Substitutions in a helical minibinder against PilT

A proline in a surface loop marks the binding site on twitching motility protein PilT from Eubacteriales. Beside it lie a cluster of glutamates, a helical face of glycines and hydrophobic residues, and a lysine-rich edge. The starting design was a 63-residue minibinder with two helices joined by a loop.

Target sequence: MVTLIAGKKGTGKSKEIVKMANDMVAQVKGDAIFIDDDNRAMYDLLHELRFINIKEFPIETGEEFLGFICGLISNNYDIQKIFIDGILNCVKIEPDRLPAWFKKIEDISTAFSVDFIITMNYELPLPEALQNYMR

Starting binder sequence: SMEEIAEELRSIARKLFAIAEELRKEYGEDDKAAYEVEQIAYPIIFAFFQASKIARELKEEAQ

Folding the sequences together gives this model.
């Protein structure tokens, strides 16, 4: 399942996803990964979460980010949840390509039984194609 | 060098992504061949990330 938390910059989305990750990690029987574009959130995360600073990898496109995710999952079948804070800060994805990108992450989620929780700085309202992922 | 190998891997993966994009433009977003080409590209771009890390580590050891 793919869950999207979208809204304007500064609306508390990073604090919300950190709280969700900390609340959920005790229920994860396998591994949970938290991806961010800097190290600031790491200081607020429980040690059970595996933290990744995405800027340590030379990812430049949405397709490269998807390949990174597939590589993580293929090398660790115990991954059950992946939290992504600030997807558009992690990688540049053209607005008109966002629906296709989210469909591909949904396909990955279904194929590998991995839940994705993703925050995105975006001025509402969302395109109709993305509203199905909102919670 | 590992740096040269990493760049070759990225180049191959980017060509595969471009082929998948071209197939989708011609035959539609649900094109099976585009999907299959993408599935080849994903492991290759991940290998690029791994090779890039090794290349960086070798430079640090040499310094």
């Amino acid at each position: 399942m793919v869950t999207l938390i979208a809204g304007k910059k500064g609306t508390g989305k990073s604090k919300e996803i950190v709280k969700m990750a900390n609340d959920m990690v005790a229920q994860v029987k396998g591994d949970a990964i938290f991806i961010d574009d800097d190290n600031r959130a790491m200081y607020d995360l429980l040690h059970e979460l595996r933290f990744i600073n995405i800027k340590e990898f030379p990812i430049e496109t949405g397709e490269e980010f998807l390949g990174f995710i597939c590589g993580l999952i293929s090398n660790n079948y115990d991954i059950q949840k992946i939290f992504i804070d600030g997807i558009l800060n992690c990688v540049k994805i053209e607005p008109d390509r966002l629906p296709a990108w989210f469909k591909k992450i949904e396909d990955i989620s279904t194929a590998f039984s991995v839940d994705f929780i993703i925050t995105m700085n975006y001025e509402l309202p969302l395109p109709e194609a993305l509203q199905n992922y909102m919670r | 060098s590992m740096e040269e190998i990493a760049e070759e891997l990225r180049s191959i993966a980017r060509k595969l992504f471009a082929i998948a994009e071209e197939l989708r433009k011609e035959y539609g977003e649900d094109d099976k061949a585009a999907y299959e080409v993408e599935q080849i590209a994903y492991p290759i771009i991940f290998a690029f990330f791994q090779a890039s890390k090794i290349a960086r580590e070798l430079k640090e050891e040499a310094q």

All structures and outcomes here were predicted computationally, and none was tested in the laboratory.

At the start, R10 and R14 on the binder's first helix paired with target E60 and E64, while Y42, I45, F46, F48 and F49 on the second helix covered the target from F57 to G71. Each mutant was made from the running best and compared with it. All substitutions were in the binder.

The Y35K mutant outperformed the starting design in silico and became the running best. The tyrosine, early in the second helix, had made no lasting contact, whereas the lysine just reached target D107. A positive charge near this aspartate probably helped, although the contact was marginal.

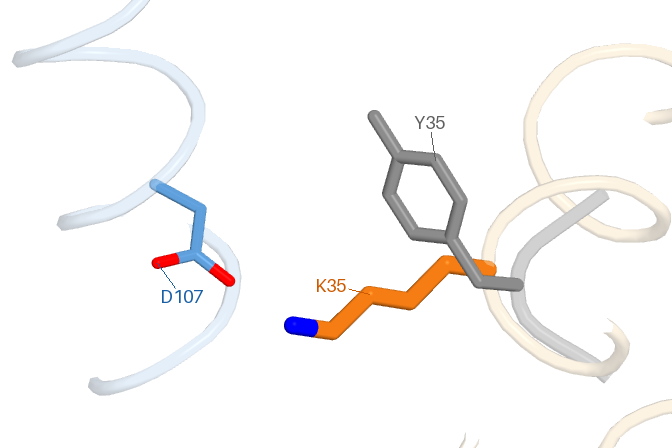
Y35K beside target D107, with the old side chain in gray, the new one in orange and target residues in blue. Dashes in these pictures mark polar contacts in a single prediction; a bond that most other predictions lack is treated as absent in the text.

With F17M/E21D/D30Q/R56M, computed binding went down sharply, and the mutant was dropped. The model found no reliable placement for the binder. On its first helix, F17 had rested against target E63 and E21 had paired with target R97, while binder D30 and R56 had contributed little contact. Losing the ring or shortening the acid may have mattered, but neither was isolated.

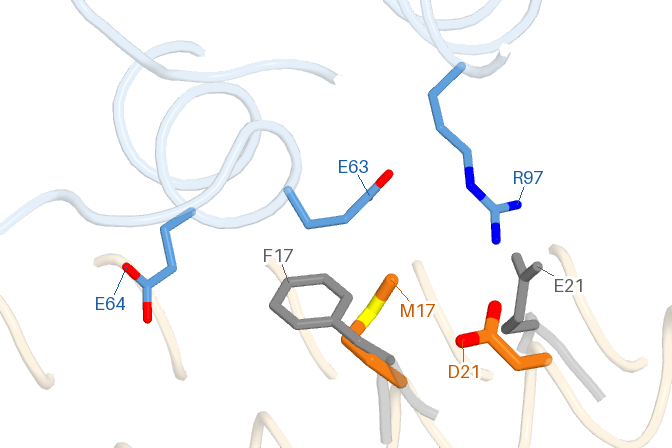
F17M and E21D with target E63, E64 and R97.

R10Y/R14K/E21K/R24K was predicted to be strongly deleterious and was not kept. No dependable complex emerged. Binder R10 had hydrogen-bonded to the backbone of target P58 and, like R14, had formed salt bridges with target E60 and E64. Tyrosine lacks that charge, and E21K put a positive group where an acid had met target R97. Either could have contributed.

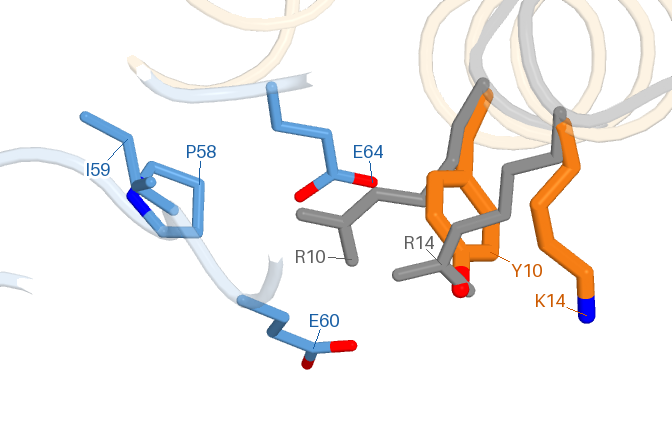
R10Y and R14K, laid onto the earlier design's pose, with target P58, I59, E60 and E64.

The F17M/E21L/E29Q/Y42W mutant was far less likely to bind, by the model, and was set aside with its position unresolved. Binder Y42 had lain across target L66, G67 and C70, where tryptophan may have been too bulky. However, the ring of binder F17 and the acid of E21 were also removed, so the cause remained open.

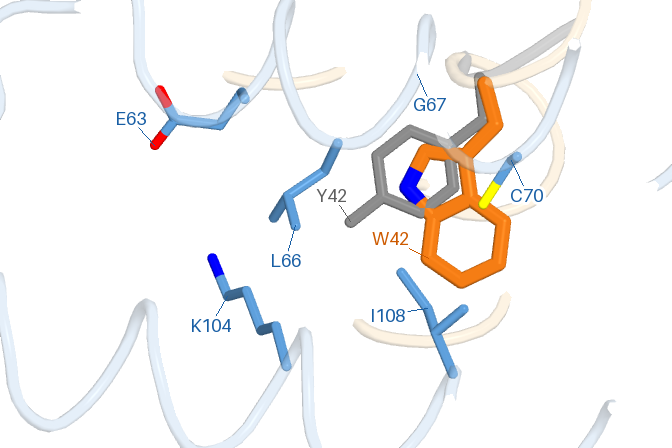
Y42W, laid onto the earlier design's pose, with target E63, L66, G67, C70, K104 and I108.

R10Q/R14H/F46I/R56E was expected to reduce affinity greatly, leaving the running best unchanged. The model could not settle on a bound arrangement. Glutamine and histidine offer little charge to target E60 and E64, and isoleucine lacks the flat ring that binder F46 had laid against target F68 and G71. Polar and hydrophobic contacts were thus put at risk together.

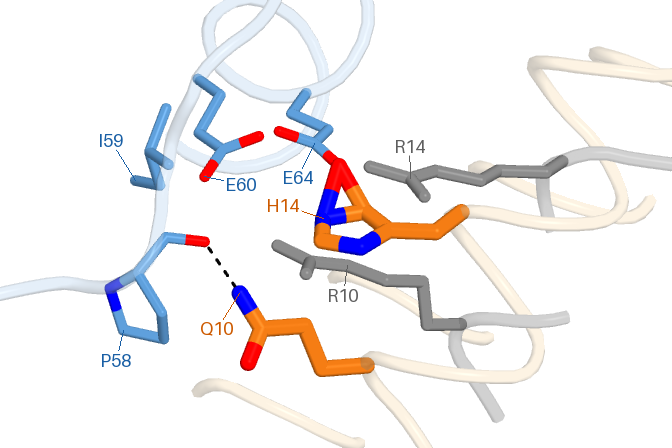
R10Q and R14H with target P58, I59, E60 and E64.

The R24M/E38K/F46Y/F48V mutant underperformed by a wide margin in silico and was discarded. Its placement was again uncertain. Binder E38 had formed a salt bridge with target K104, which a lysine would be expected to repel. The mutant also added a hydroxyl to the ring facing target F68 and G71, and shrank the side chain covering target P58.

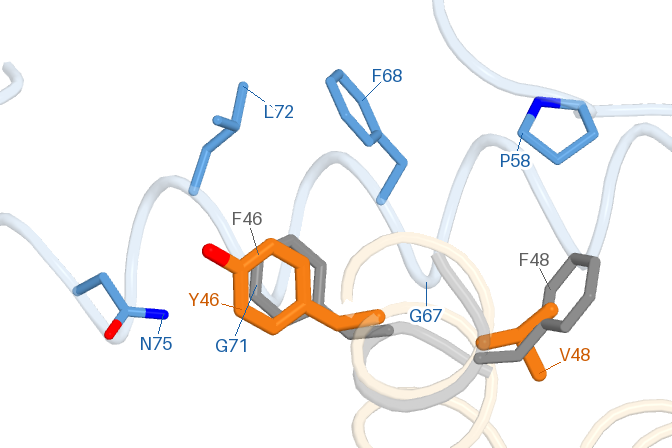
F46Y and F48V, laid onto the earlier design's pose, with target P58, G67, F68, G71, L72 and N75.

For E29K/Y42K/F46H/S52L, computed binding fell steeply, and nothing was carried forward. No trustworthy interface was obtained. Binder Y42 and F46 had covered the target helix around G67 and G71, where the absence of side chains lets rings lie close. A charged lysine and a polar histidine probably suited this surface poorly, though their effects were not separated from the other substitutions.

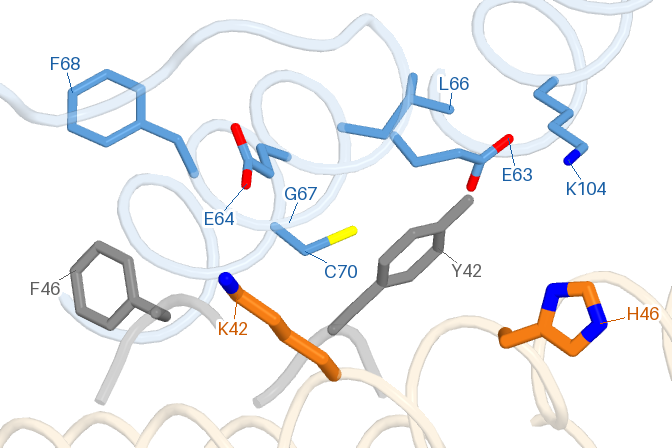
Y42K and F46H with target E63, E64, L66, G67, F68, C70 and K104.

R24E/I45F/F49L/E61L was predicted to be beneficial and became the running best. Binder R24 had sat near the like-charged target K104, whereas the glutamate formed salt bridges with both K104 and R97. Binder F45 reached target I59, keeping E64 but leaving G67. The smaller L49 retained target P58, I59 and F68 and gave up F57 and E64, while L61 stayed clear of the target. Elsewhere, binder R10 lost its pairing with target E60, and binder E21 its pairing with R97. Charge reversal and a redistribution of hydrophobic bulk were both plausible sources of the gain.

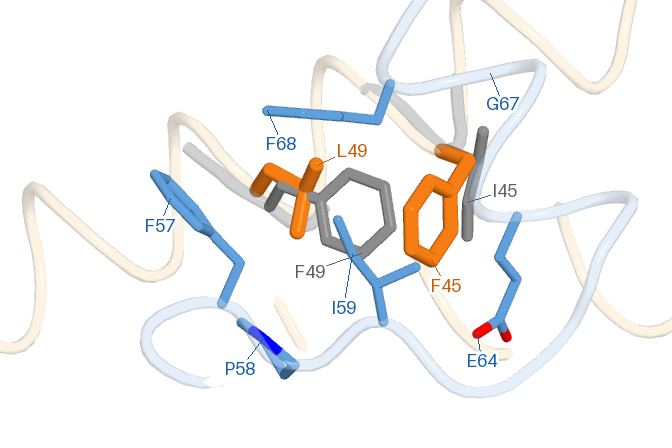
F49L and I45F with target F57, P58, I59, E64, G67 and F68.

E36L/A47K left computed binding essentially unchanged and was not adopted. Neither position on the second helix engaged the target before or after. Binder K35 gained a salt bridge with target D107 and binder F45 touched target G67, without a net benefit.

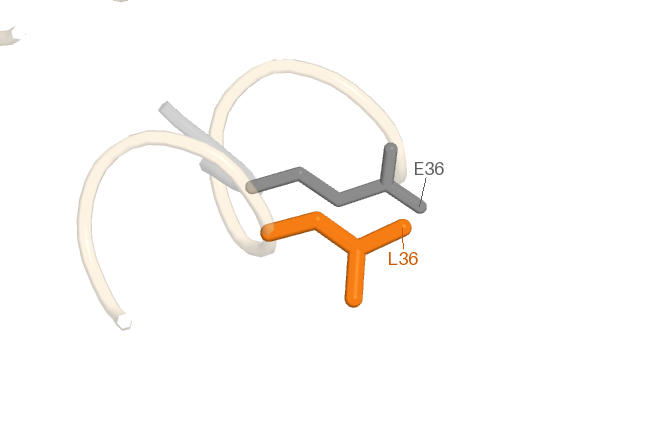
E36L, with no target residue near enough to be drawn.

A33L was predicted to be neutral, so the running best stood. Both alanine and leucine, at the start of the second helix, stayed away from the target. Binder R10 lost its salt bridge with target E64 at no evident cost.

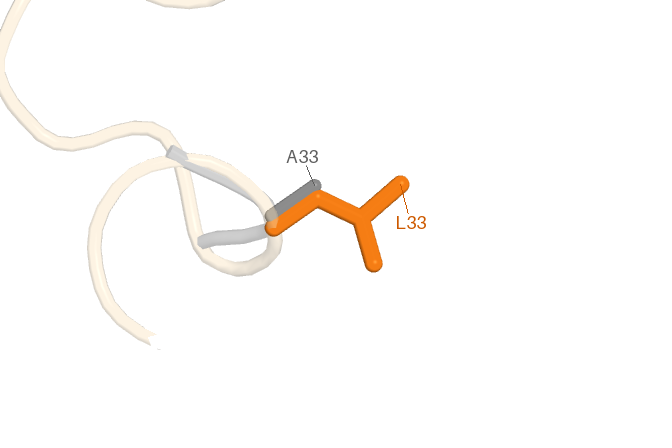
A33L, shown without target residues because none lies close enough.

The E29P/A33L/A41G/K59R mutant was more likely to bind, by the model, and became the running best. In the binder's loop, E29 had paired with target R97 and leaned on A100, and proline gave up both contacts. The other substituted positions remained out of contact, while binder K35 formed a salt bridge with target D107. These contacts did not readily explain the gain. Proline may have stiffened the loop, but only A33L had been tested alone, with no effect.

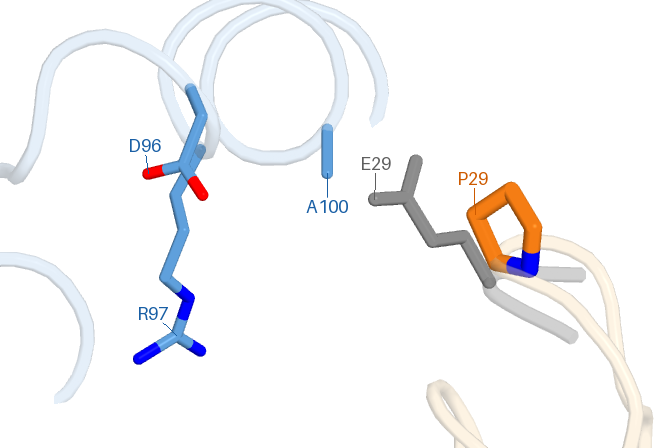
E29P with target D96, R97 and A100.

E38D/F48L was expected to reduce affinity substantially and was not retained. The shorter aspartate kept the salt bridge with target K104 but no longer lay against that side chain. Leucine lost the contact that binder F48 had made with target P58, and binder F46 drew away from target F68. Since the charge pair survived, lost packing was the likelier cause.

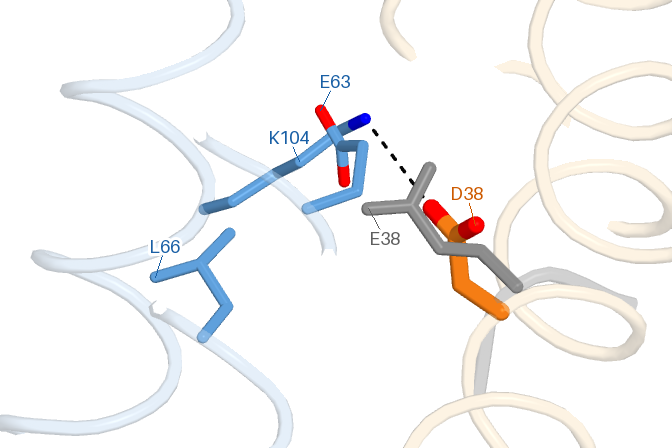
E38D with target E63, L66 and K104.

With P43A/I44T, computed binding went up, and this mutant became the running best. Neither position touched the target before or after. Proline lacks the backbone NH needed for regular helical hydrogen bonding, so alanine may have steadied the second helix, although it was not tested apart from I44T. Binder R10 regained target E60, and binder D30 paired with target K103 while approaching the like-charged D107. Some packing was lost, including binder F46 against target F68 and binder L49 against target I59.

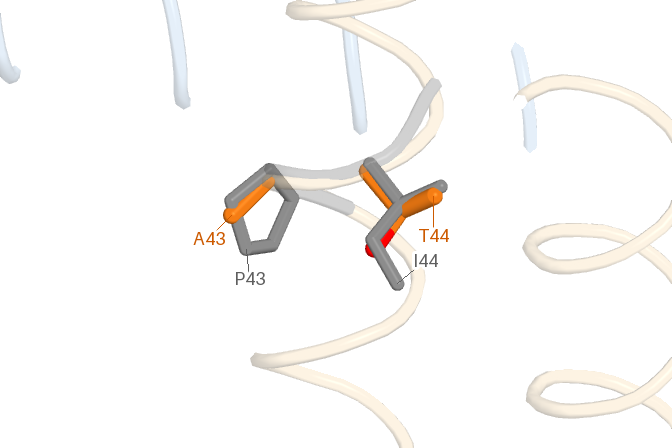
P43A and I44T, with no target residue within drawing range.

The F46L mutant underperformed in silico and was not carried forward. Leucine still touched target G71 and also reached G67. However, binder F45 lost target G67, binder L49 lost target F68, and binder R10 lost its salt bridge with target E60. A flat ring apparently seated the helix on this surface better than a branched side chain did.

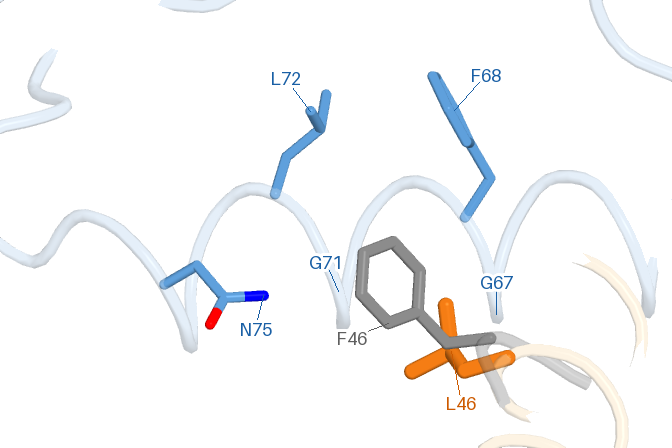
F46L with target G67, F68, G71, L72 and N75.

R10F was predicted to be severely deleterious and was dropped. This substitution alone left the model unable to place the binder reliably. Phenylalanine can neither donate a side-chain hydrogen bond to the backbone of target P58 nor pair with E60 and E64. Individual salt bridges from binder R10 had come and gone without harm, suggesting that the backbone bond or the overall positive charge mattered more than any one pairing.

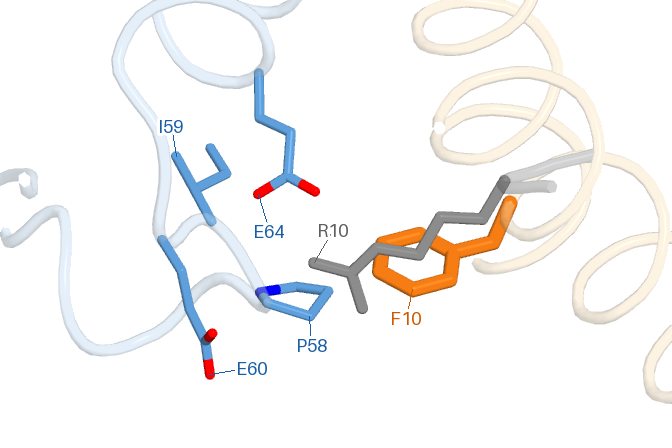
R10F with target P58, I59, E60 and E64.

F48L made the binder much less likely to bind, by the model, and was not kept. The phenylalanine had rested on target P58, which leucine only grazed. Aromatic rings stack well against proline, and losing that fit probably explained the decline. This substitution could also have accounted for the earlier result with E38D/F48L.

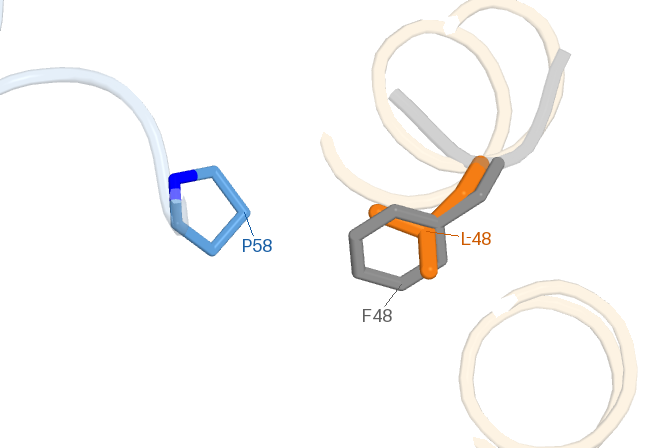
F48L with target P58.

E38Q performed on a par with the running best in silico and did not replace it. Glutamine lost the salt bridge with target K104 but still lay along its side chain. A negative charge therefore seemed dispensable here, perhaps because binder E24 also paired with that lysine.

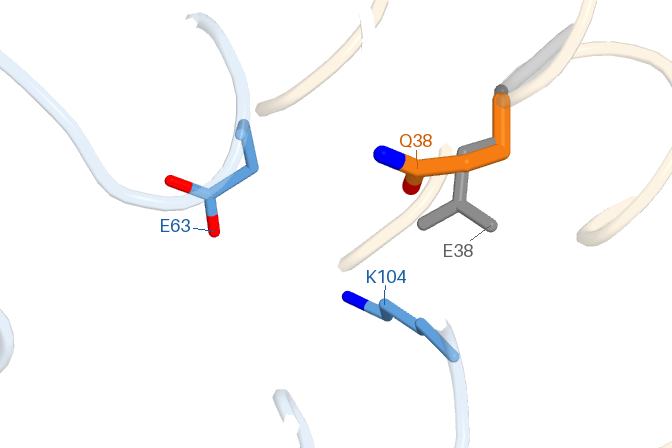
E38Q with target E63 and K104.

For F45M, computed binding went down, and phenylalanine was retained. Methionine preserved the contacts with target E64 and G67 but did not reach I59. Binder L49 picked up I59 instead, evidently without compensating. The broad, rigid ring probably filled this space better than a flexible chain.

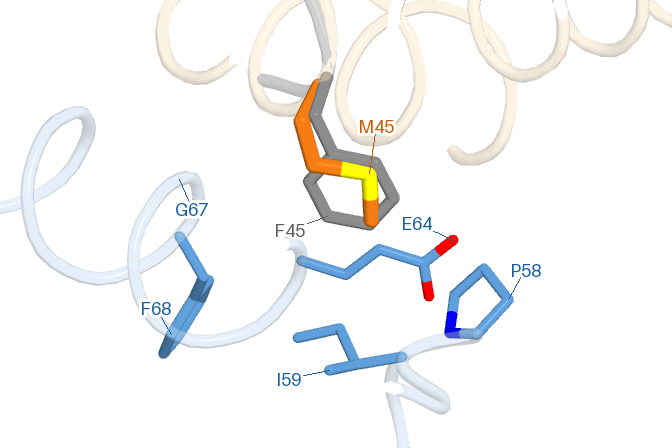
F45M with target P58, I59, E64, G67 and F68.

R10S/F46L was expected to reduce affinity markedly and was set aside. Serine made none of the arginine's contacts with target P58, E60 and E64, and binder R14 also lost its salt bridges with those glutamates. Leucine again touched target G67 and G71. Because F46L alone had a smaller effect, the additional loss pointed to R10S.

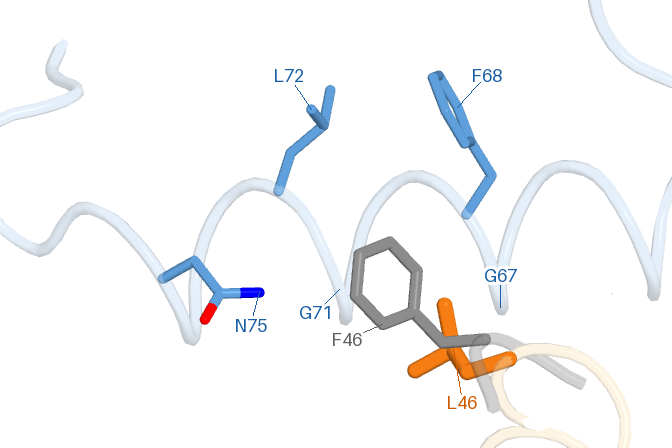
F46L with target G67, F68, G71, L72 and N75.

The best design overall was the one obtained with P43A/I44T, carrying R24E/E29P/A33L/Y35K/A41G/P43A/I44T/I45F/F49L/K59R/E61L in total. It far outperformed the starting design in silico, and its interface was predicted with confidence.

Final binder sequence: SMEEIAEELRSIARKLFAIAEELEKEYGPDDKLAKEVEQIGYATFFAFLQASKIARELRELAQ

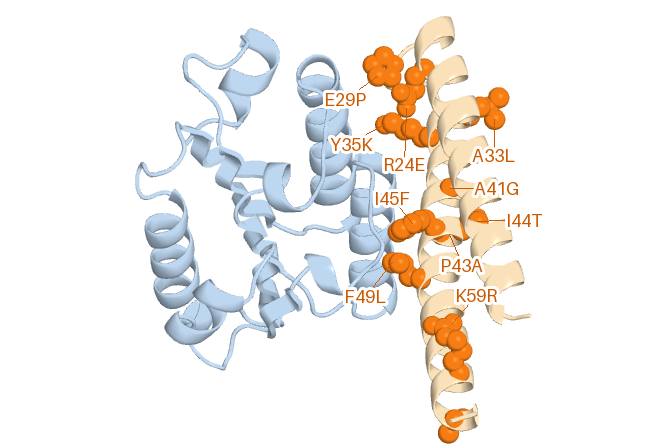
The final complex, with the target in pale blue, the binder in pale orange and side chains that differ from the start as orange spheres.

For this target, the predictions most clearly favored a binder that gripped the loop around target P58, with R10 bonding to its backbone and F48 covering its ring. Binder R10 and R14 together supplied positive charge to target E60 and E64. Along the target helix, phenylalanine was preferred at binder position 45, against I59, E64 and G67, and at position 46, over G71. Binder Y42 and F17 also sat in the interface, but like R14 were never changed alone, and leucine was accommodated at position 49.

At the edge of the site, the favored designs matched charges, placing binder E21 by target R97, E24 by target K104, D30 by target K103 and K35 by target D107. Binder position 38 accepted either glutamate or glutamine. The predictions argued against uncharged residues at binder position 10, against replacing the rings at 45, 46 or 48 with nonaromatic side chains and, more tentatively, against a basic residue facing target K104 or a proline within the binding helix.